Antibody Design Notes: Binding a RelE/StbE-Family Toxin

Target, a type II toxin-antitoxin system mRNA interferase toxin (RelE/StbE family, Paracoccaceae): MPSARPDWTDEARQDLAAIIAYIAADNPAAADAFLDRIIDRTDSLPHHPHAFRKGRLPGTREMVLHPHYILVYAPRADGILILRLLHSARNWP
Starting design, an antibody Fv with a heavy and a light variable domain: VH: QVQLVQSGAEVKKPGASVKVSCKASGYTSTKPPTNWVRQAPGQGLEWMGWILMDIGLTNYAQKVQGRVTMTADTSTSTAYMDLRSLRSDDTAVYYCARILRPGKREGIDENSVWGQGTTVTVSS VL: DIVMTQTPLSLSVTPGQPASISCKSSQSLLSSNGASGLYWYLQKPGQPPQLLIYEVSNRFSGVPDRFSGSGSGTDFTLKISRVEAEDVGIYYCMQVDLLSSTFGQGTKVEIK

Folding the sequences together gives this model.
Amino acid sequence: MPSARPDWTDEARQDLAAIIAYIAADNPAAADAFLDRIIDRTDSLPHHPHAFRKGRLPGTREMVLHPHYILVYAPRADGILILRLLHSARNWP
Amino acid sequence: QVQLVQSGAEVKKPGASVKVSCKASGYTSTKPPTNWVRQAPGQGLEWMGWILMDIGLTNYAQKVQGRVTMTADTSTSTAYMDLRSLRSDDTAVYYCARILRPGKREGIDENSVWGQGTTVTVSS
Amino acid sequence: DIVMTQTPLSLSVTPGQPASISCKSSQSLLSSNGASGLYWYLQKPGQPPQLLIYEVSNRFSGVPDRFSGSGSGTDFTLKISRVEAEDVGIYYCMQVDLLSSTFGQGTKVEIK
Repeated sequence: MPSARPDWTDEARQDLAAIIAYIAADNPAAADAFLDRIIDRTDSLPHHPHAFRKGRLPGTREMVLHPHYILVYAPRADGILILRLLHSARNWP
Repeated sequence: QVQLVQSGAEVKKPGASVKVSCKASGYTSTKPPTNWVRQAPGQGLEWMGWILMDIGLTNYAQKVQGRVTMTADTSTSTAYMDLRSLRSDDTAVYYCARILRPGKREGIDENSVWGQGTTVTVSS
Repeated sequence: DIVMTQTPLSLSVTPGQPASISCKSSQSLLSSNGASGLYWYLQKPGQPPQLLIYEVSNRFSGVPDRFSGSGSGTDFTLKISRVEAEDVGIYYCMQVDLLSSTFGQGTKVEIK
């Protein structure tokens, strides 16, 4: 039975907060929509943990959230761990 | 129907910390943020911040930044607000609330619900 | 932070007469693509605040139609067409935003 909700690292929460602040500075409604999209997309991950491309780190996968944003996550036996939220042009790690 | 039930009154000395709980009961959604608002005696309402329970994402008002930590336990639908380094001007009634987000309509995930309030008194 | 300024701070009204409360923001609340996050609350004595108006002019469920909101940009108004005894309390405007939210100082409405 898949986990009902992914876990987030502190780094992933900080990434999300920075992105939301950036979007909201120009368009608060767009920031709210992005949060809703993140929640909806991450809620689907436990059902399809391997559906997205392999990530740049071993054991991770990457889901494109927006043309400019990528979610890095690790599927595990006990659920999904969300590791980072990156701007797609960013060199990481 | 969503109901927000808060923990009981607290009396603290300056320099201490207080942690107020806010349990959502009845038909609940954890998707919308839980806001915290306080009101000093005889004074107006002051927004303190919010937590998005499902993610653990928080945002704090500038005035309390650095002294407040908001957390949640999604298994019990309970939000917490921890205020540290208390001062006498932190004496207030503390409310948790669901606030309709701009651009959203009333529904299961969007409602206006306030807890009953928690009185925190800070005195020497 | 956006400063919300209410006038008057106190209002004494004969039952059945209209009342009007002004709320001004230090910055425009008109977003480029979104709704204006200007809300009105009533806090009756001994109770938590209750929502009256959201997004400038939308009445919340169960709020009587004698309450109406209007305005745009920096200037907003709450009107009560005929004040009733149950309308006594403190009225707050609130700017609601994802990054920061702010209340006005409040307007105490009393029956004379």

The structures and binding effects in these notes are all computed; none has been measured in a laboratory. Residues are numbered sequentially along each chain shown, not by an antibody numbering scheme.

The site is mostly helical. It offers greasy side chains (Leu16, Ile20, Leu35, Ile39), small alanines (Ala17, Ala21, Ala24, Ala31), a group of acids (Asp26, Asp32, Asp36, Asp40, Asp43) and, towards one side, Trp8 with the basic Arg5 and Arg13. In the starting model, heavy Leu52, Ile55 and Leu57 and light Leu98 and Leu99 cover greasy surface. Heavy Lys31 pairs with target Asp40, heavy Arg101 and Lys104 pair with Asp36, and heavy Asp54 pairs with Arg5.

Each design below is compared with the current lead, which at first is the starting design. Try to guess the outcome once the edit is named.

1. The edit is heavy p.Lys104Leu / light p.Gly34Ser. Heavy Lys104, in CDR-H3, forms a salt bridge with target Asp36; light Gly34, in CDR-L1, has no steady contact with the target. The pair is predicted to weaken binding, so the starting design remains the current lead. The new side chains cannot be placed reliably. A likely factor is that leucine has no charge to offer Asp36, though the light-chain edit is not tested separately.

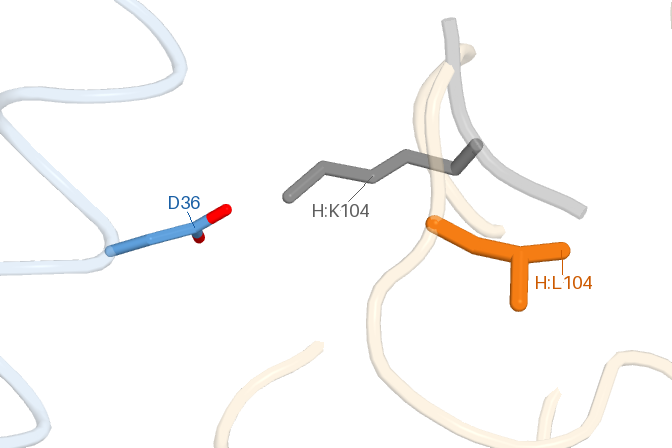
Close-up of heavy p.Lys104Leu, with the old side chain in gray, the new one in orange and the target's Asp36 in blue. These views use one predicted model apiece and draw its polar contacts as dashes; a bond that most other predictions lack is treated as absent in the text.

2. The edit is heavy p.Thr30Leu / heavy p.Ile55Gln. Thr30, in CDR-H1, hydrogen-bonds to target Arg5. Ile55, in CDR-H2, lies against Trp8 and Leu16, while its backbone hydrogen-bonds to Arg13. This design is predicted to weaken binding strongly, and the current lead stands. The new contacts cannot be read with any trust. Glutamine is probably too polar for the greasy patch at Trp8 and Leu16, but Thr30 changes too, so the blame cannot be assigned.

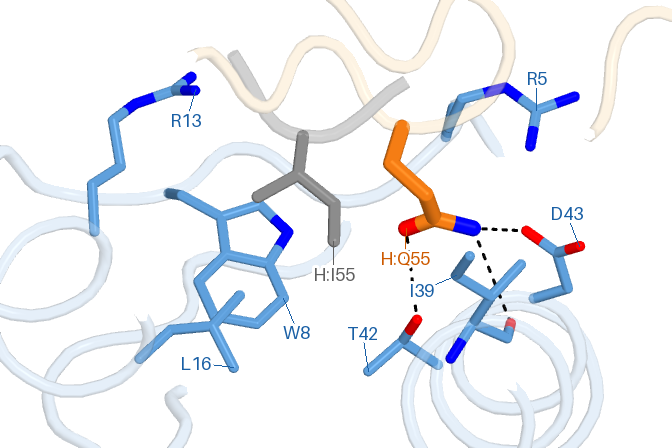
Close-up of heavy p.Ile55Gln, with target residues Arg5, Trp8, Arg13, Leu16, Ile39, Thr42 and Asp43.

3. The edit is heavy p.Met53Pro / light p.Gly37Ala. Met53 is in CDR-H2 and Gly37 in CDR-L1, and neither holds a steady contact with the target. The pair is predicted to strengthen binding and becomes the current lead, so both edits carry forward. The new residues do not touch the target either. Elsewhere, heavy Arg101 gains a salt bridge with Asp32, and heavy Leu57 shifts from Ala17 to Arg13, while light Leu98 loses Ile20. Proline and alanine both restrict the backbone more than the residues they replace, so an indirect effect on loop shape is possible.

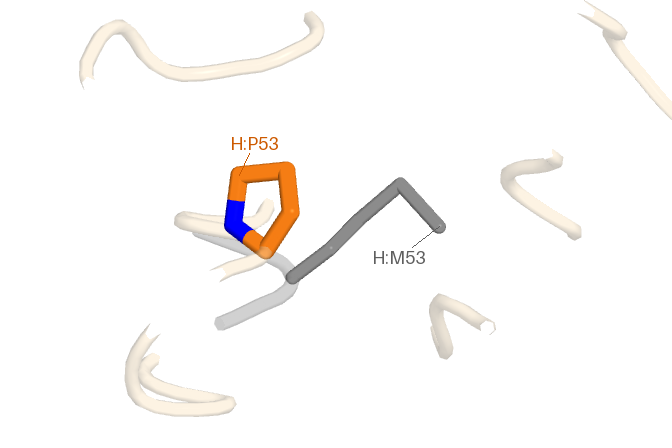
Close-up of heavy p.Met53Pro, where no target residue is close enough to be drawn.

4. The edit is light p.Ser32Tyr / light p.Asn33Ile, both in CDR-L1. Ser32 hydrogen-bonds to target Asp26, including a bond between the two backbones; Asn33 only grazes Asn27 and Ala29. The design is predicted to weaken binding strongly and is not carried forward. Tyr32 now rests on Pro28, and Ile33 makes only slight contact with Ala29. The hydrogen bonds to Asp26 are gone, as is heavy Arg101's pairing with Asp32. Losing these polar links may outweigh the new contact with Pro28, whichever edit is responsible.

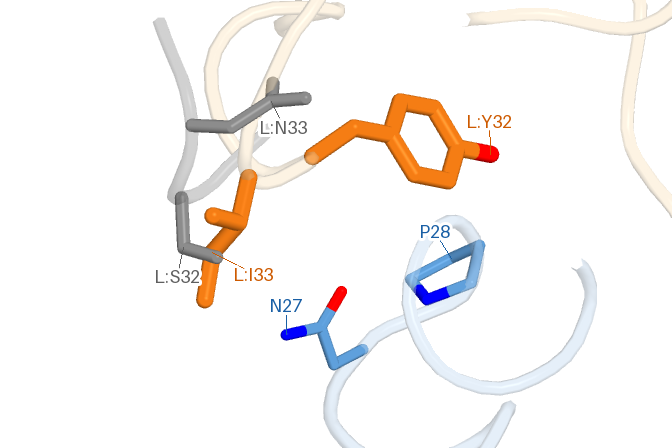
Close-up of light p.Ser32Tyr and light p.Asn33Ile, with the old binder laid onto the new pose and target residues Asn27 and Pro28.

5. The edit is heavy p.Lys31His / heavy p.Leu52Arg. Lys31, in CDR-H1, lies along target Ile39 and forms a salt bridge with Asp40; Leu52, in CDR-H2, covers Leu35. Binding is predicted to weaken strongly, and the current lead is unchanged. The model does not settle on a believable placement for either new residue. One plausible reason is that a charged arginine suits the greasy surface of Leu35 poorly.

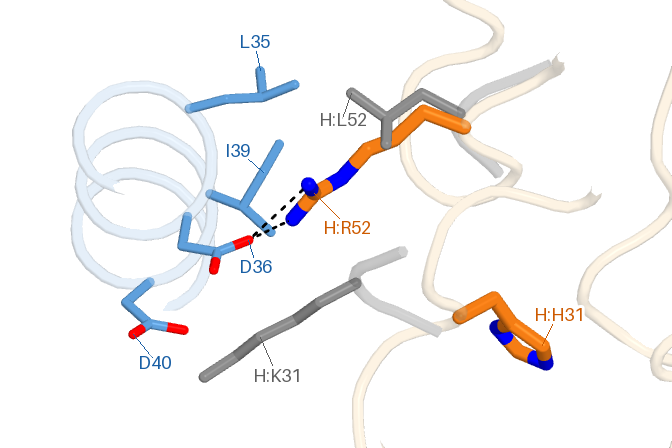
Close-up of heavy p.Leu52Arg and heavy p.Lys31His, with target residues Leu35, Asp36, Ile39 and Asp40.

6. The edit is heavy p.Lys31His / heavy p.Leu52Lys. The first change is the same as in design 5, and the second puts a different basic residue over target Leu35. Again the design is predicted to weaken binding strongly, and the current lead stays. No new contacts can be trusted. The result fits the same inference, that position 52 favors a greasy side chain over a charged one, but histidine at 31 is present both times and may contribute.

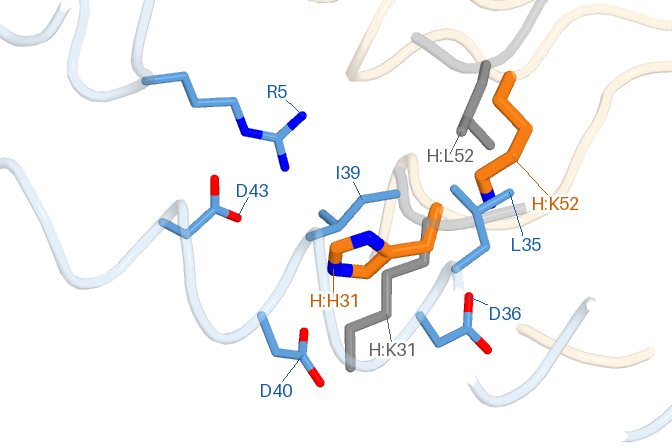
Close-up of heavy p.Lys31His and heavy p.Leu52Lys, with target residues Arg5, Leu35, Asp36, Ile39, Asp40 and Asp43.

7. The edit is heavy p.Lys31Tyr / heavy p.Gly56Trp. Lys31 still reaches target Ile39 and Asp40, while Gly56, in CDR-H2, only brushes Arg13. This design too is predicted to weaken binding strongly, leaving the current lead in place. The placement of both aromatic rings is uncertain. Tyrosine cannot replace lysine's charge opposite Asp40, and tryptophan is far bulkier than glycine; either could be the cause.

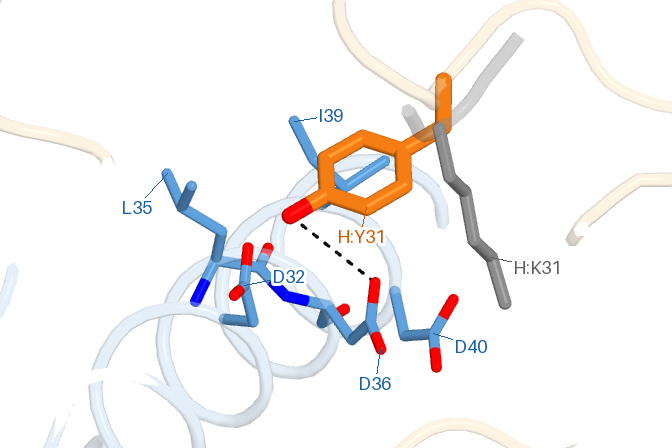
Close-up of heavy p.Lys31Tyr, with target residues Asp32, Leu35, Asp36, Ile39 and Asp40.

8. The edit is heavy p.Leu57Ile / light p.Ser31Asn. Leu57, in CDR-H2, sits against target Arg13 and Leu16; Ser31, in CDR-L1, lightly touches Asp26 and Pro28. The pair is predicted to weaken binding, and the current lead holds. Ile57 keeps both of leucine's contacts, and Asn31 touches Ala29 slightly. The losses lie elsewhere: heavy Ile55 leaves Ile39, and light Ser32 exchanges its hydrogen bonds to Asp26 for one to Asn27. Which edit causes this is unclear.

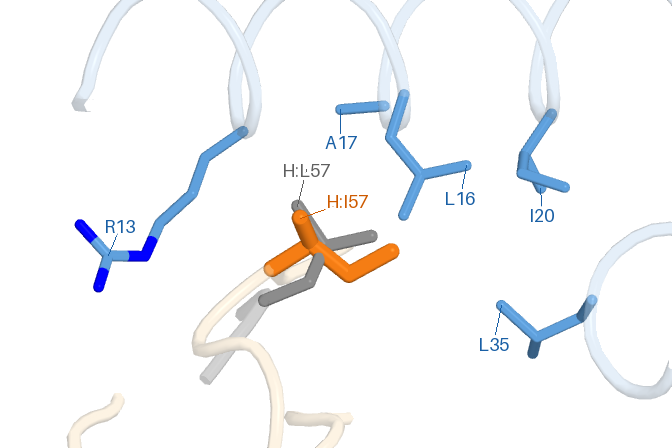
Close-up of heavy p.Leu57Ile, with target residues Arg13, Leu16, Ala17, Ile20 and Leu35.

9. The edit is heavy p.Leu57Gln / light p.Leu98Gly. Leu57 covers target Arg13 and Leu16, and Leu98, in CDR-L3, covers Ala31, Asp32 and Leu35. Binding is predicted to weaken strongly, so neither edit is kept. The new contacts remain undetermined. Both changes remove greasy surface, one by adding polarity and the other by removing the side chain, which is a reasonable explanation for the pair as a whole.

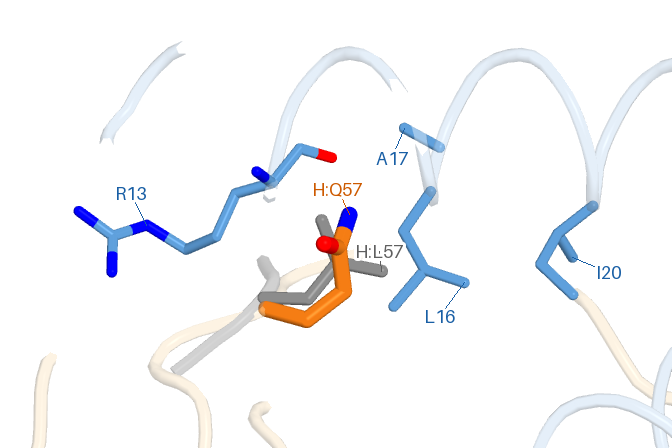
Close-up of heavy p.Leu57Gln, with target residues Arg13, Leu16, Ala17 and Ile20.

10. The edit is heavy p.Ile55Leu / light p.Asn33Thr. In the current lead, Ile55 touches target Trp8, Leu16 and Ile39, with its backbone hydrogen-bonded to Arg13; Asn33 grazes Asn27 and Ala29. The design is predicted to weaken binding strongly, and the current lead survives. With no reliable placement for the new residues, the contacts do not explain why such modest changes cost so much.

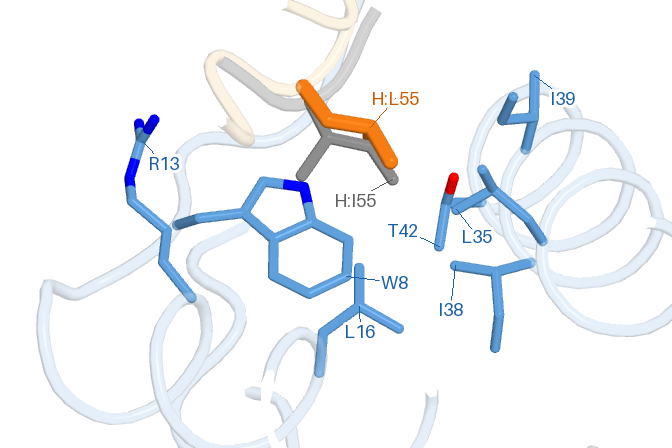
Close-up of heavy p.Ile55Leu, with target residues Trp8, Arg13, Leu16, Leu35, Ile38, Ile39 and Thr42.

11. The edit is heavy p.Leu57Ile / light p.Ser31Ile. The heavy change repeats design 8, at the residue facing target Arg13 and Leu16; the light change replaces the serine near Asp26 and Pro28 with a greasy residue. The pair is predicted to weaken binding and is set aside. Ile57 again keeps its contacts, but Ile31 finds no steady one. As in design 8, Ile55 loses Ile39 and Ser32 loses its hydrogen bonds to Asp26. The shared heavy edit may be responsible, but this is not isolated.

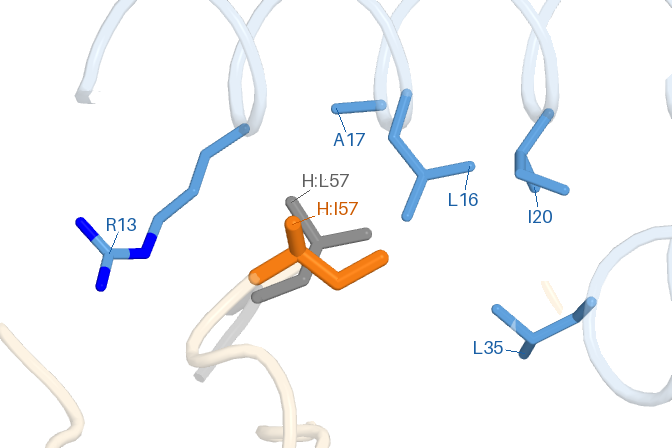
Close-up of heavy p.Leu57Ile in the second pairing, with target residues Arg13, Leu16, Ala17, Ile20 and Leu35.

12. The edit is heavy p.Arg101Tyr / light p.Ser31Phe. Arg101, in CDR-H3, forms salt bridges with target Asp32 and Asp36; Ser31 makes only light contact with Asp26 and Pro28. The design is predicted to weaken binding strongly, and the current lead remains. Neither aromatic residue is placed with confidence. Tyrosine has no positive charge to offer the two acids, which probably matters, although phenylalanine may add to the loss.

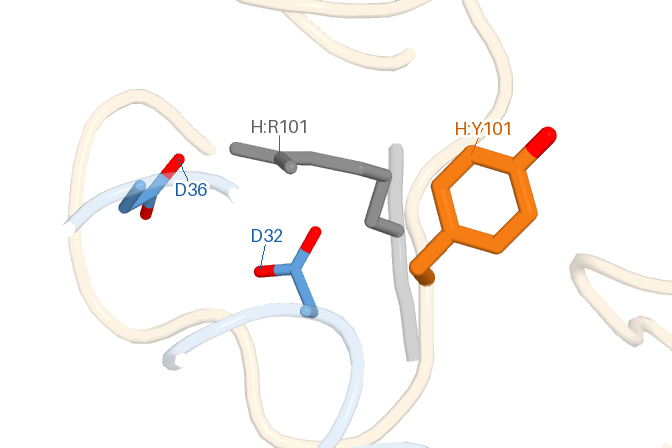
Close-up of heavy p.Arg101Tyr, with target residues Asp32 and Asp36.

13. The edit is heavy p.Thr30Asn / heavy p.Asp54Ser. Thr30 now makes only slight contact with target Arg5. Asp54 touches Arg5 and Ile39 and forms a salt bridge with Arg5, but it also sits near Asp43, which has the same charge. This pair is predicted to strengthen binding and becomes the current lead, with both edits carried forward. Asn30 still grazes Arg5, and Ser54 still rests on it without the salt bridge. Relief from the repulsion by Asp43 may outweigh the lost pairing, though Asn30 could also help.

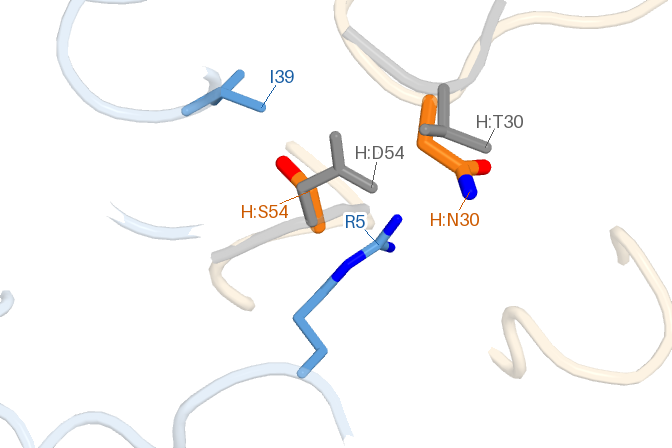
Close-up of heavy p.Asp54Ser and heavy p.Thr30Asn, with target residues Arg5 and Ile39.

14. The edit is heavy p.Pro102Val / light p.Ser31Ile. Pro102, in CDR-H3, lies against target Pro28, and Ser31 lightly touches Asp26, Asn27 and Pro28. The design is predicted to weaken binding, so the current lead stays. Val102 only brushes Asp32, and Ile31 only brushes Ala29. Heavy Ile55 loses Ile39, and light Ser32 loses its backbone hydrogen bond with Asp26. The weaker contact around Pro28 fits the result, but the two edits cannot be separated.

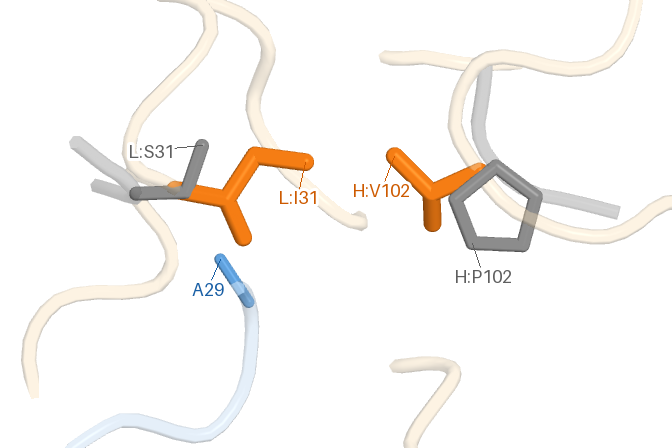
Close-up of light p.Ser31Ile and heavy p.Pro102Val, with the old binder laid onto the new pose and the target's Ala29.

15. The edit is heavy p.Leu52Met / heavy p.Arg101Lys. Leu52 rests on target Ile39, and Arg101 pairs with Asp32 and Asp36. Both replacements are conservative: methionine is still greasy and lysine still positive. Even so, the pair is predicted to weaken binding strongly, and the current lead is kept. The new placements are unreliable, so the contacts do not show which change does the harm.

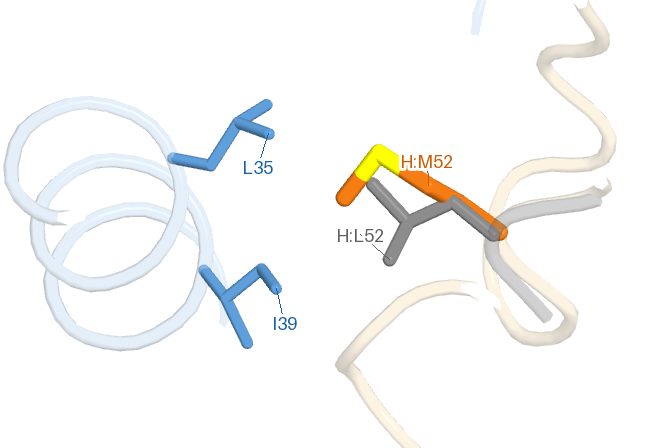
Close-up of heavy p.Leu52Met, with the variant laid onto the earlier design's pose and target residues Leu35 and Ile39.

16. The edit is light p.Asp97Ser / light p.Leu99Val, both in CDR-L3. Asp97 lightly touches target Ala24, and Leu99 sits on Ala21. The pair is predicted to strengthen binding and becomes the current lead, with both edits kept. Ser97 and Val99 touch the same alanines as before, so the contacts do not explain the gain.

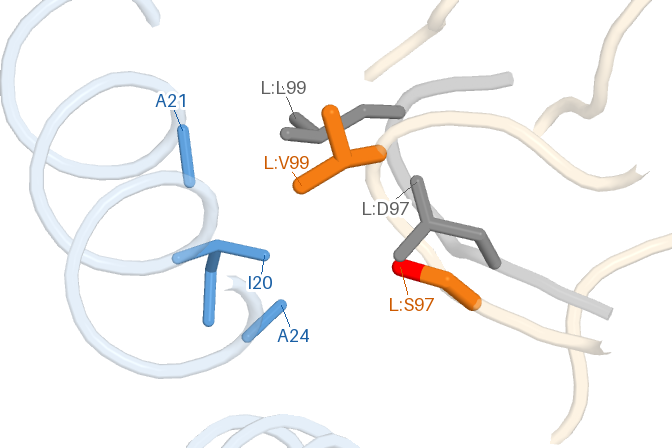
Close-up of light p.Leu99Val and light p.Asp97Ser, with target residues Ile20, Ala21 and Ala24.

Design 16 is the overall best, and its binding is predicted to be far stronger than that of the starting design. It combines heavy p.Met53Pro / p.Thr30Asn / p.Asp54Ser with light p.Gly37Ala / p.Asp97Ser / p.Leu99Val.

Best design, heavy and light chains: VH: QVQLVQSGAEVKKPGASVKVSCKASGYTSNKPPTNWVRQAPGQGLEWMGWILPSIGLTNYAQKVQGRVTMTADTSTSTAYMDLRSLRSDDTAVYYCARILRPGKREGIDENSVWGQGTTVTVSS VL: DIVMTQTPLSLSVTPGQPASISCKSSQSLLSSNGASALYWYLQKPGQPPQLLIYEVSNRFSGVPDRFSGSGSGTDFTLKISRVEAEDVGIYYCMQVSLVSSTFGQGTKVEIK

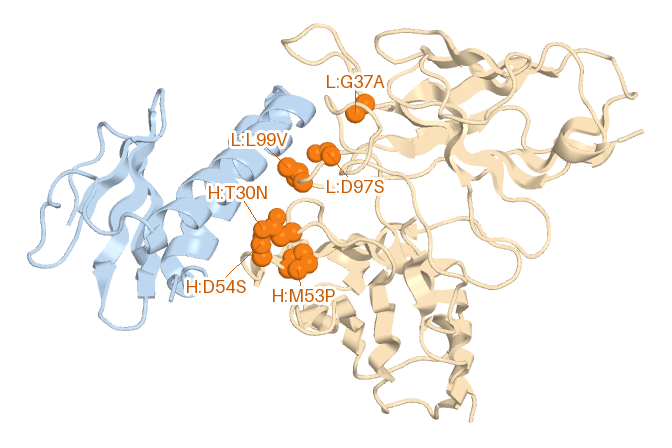
The whole complex of the best design, with the target in pale blue, the binder in pale orange and the side chains that differ from the start as orange spheres.

What does this target want from a binder? The predictions favor a greasy heavy-chain center: Leu52 on target Leu35 and Ile39, Ile55 on Trp8 and Leu16, and Leu57 on Arg13 and Leu16. Polar or charged replacements there all come out worse, and so do the close substitutes tried, always alongside a second edit. Light Leu98 adds greasy contact with Ile20 and Ala31, and a compact valine at light 99 suits Ala21.

Around this center, the target's acids call for positive charge: Lys31 for Asp40, Arg101 for Asp32 and Asp36, and Lys104 for Asp36, all on the heavy chain. Lysine did not stand in for arginine at 101 in the one pair that tried it. Light Ser32 is worth keeping for its hydrogen bonds to Asp26, and its neighbor Ser31 is best left alone, since every pair that changed it lost ground. Heavy Pro102 appears useful against Pro28.

The predictions advise against placing an acid at heavy 54, close to Asp43, even though it can pair with Arg5. They also suggest that positions without target contact, such as heavy 53 and light 37, deserve attention. Because every design changes two residues, these position-by-position lessons are inferences, best checked with single edits.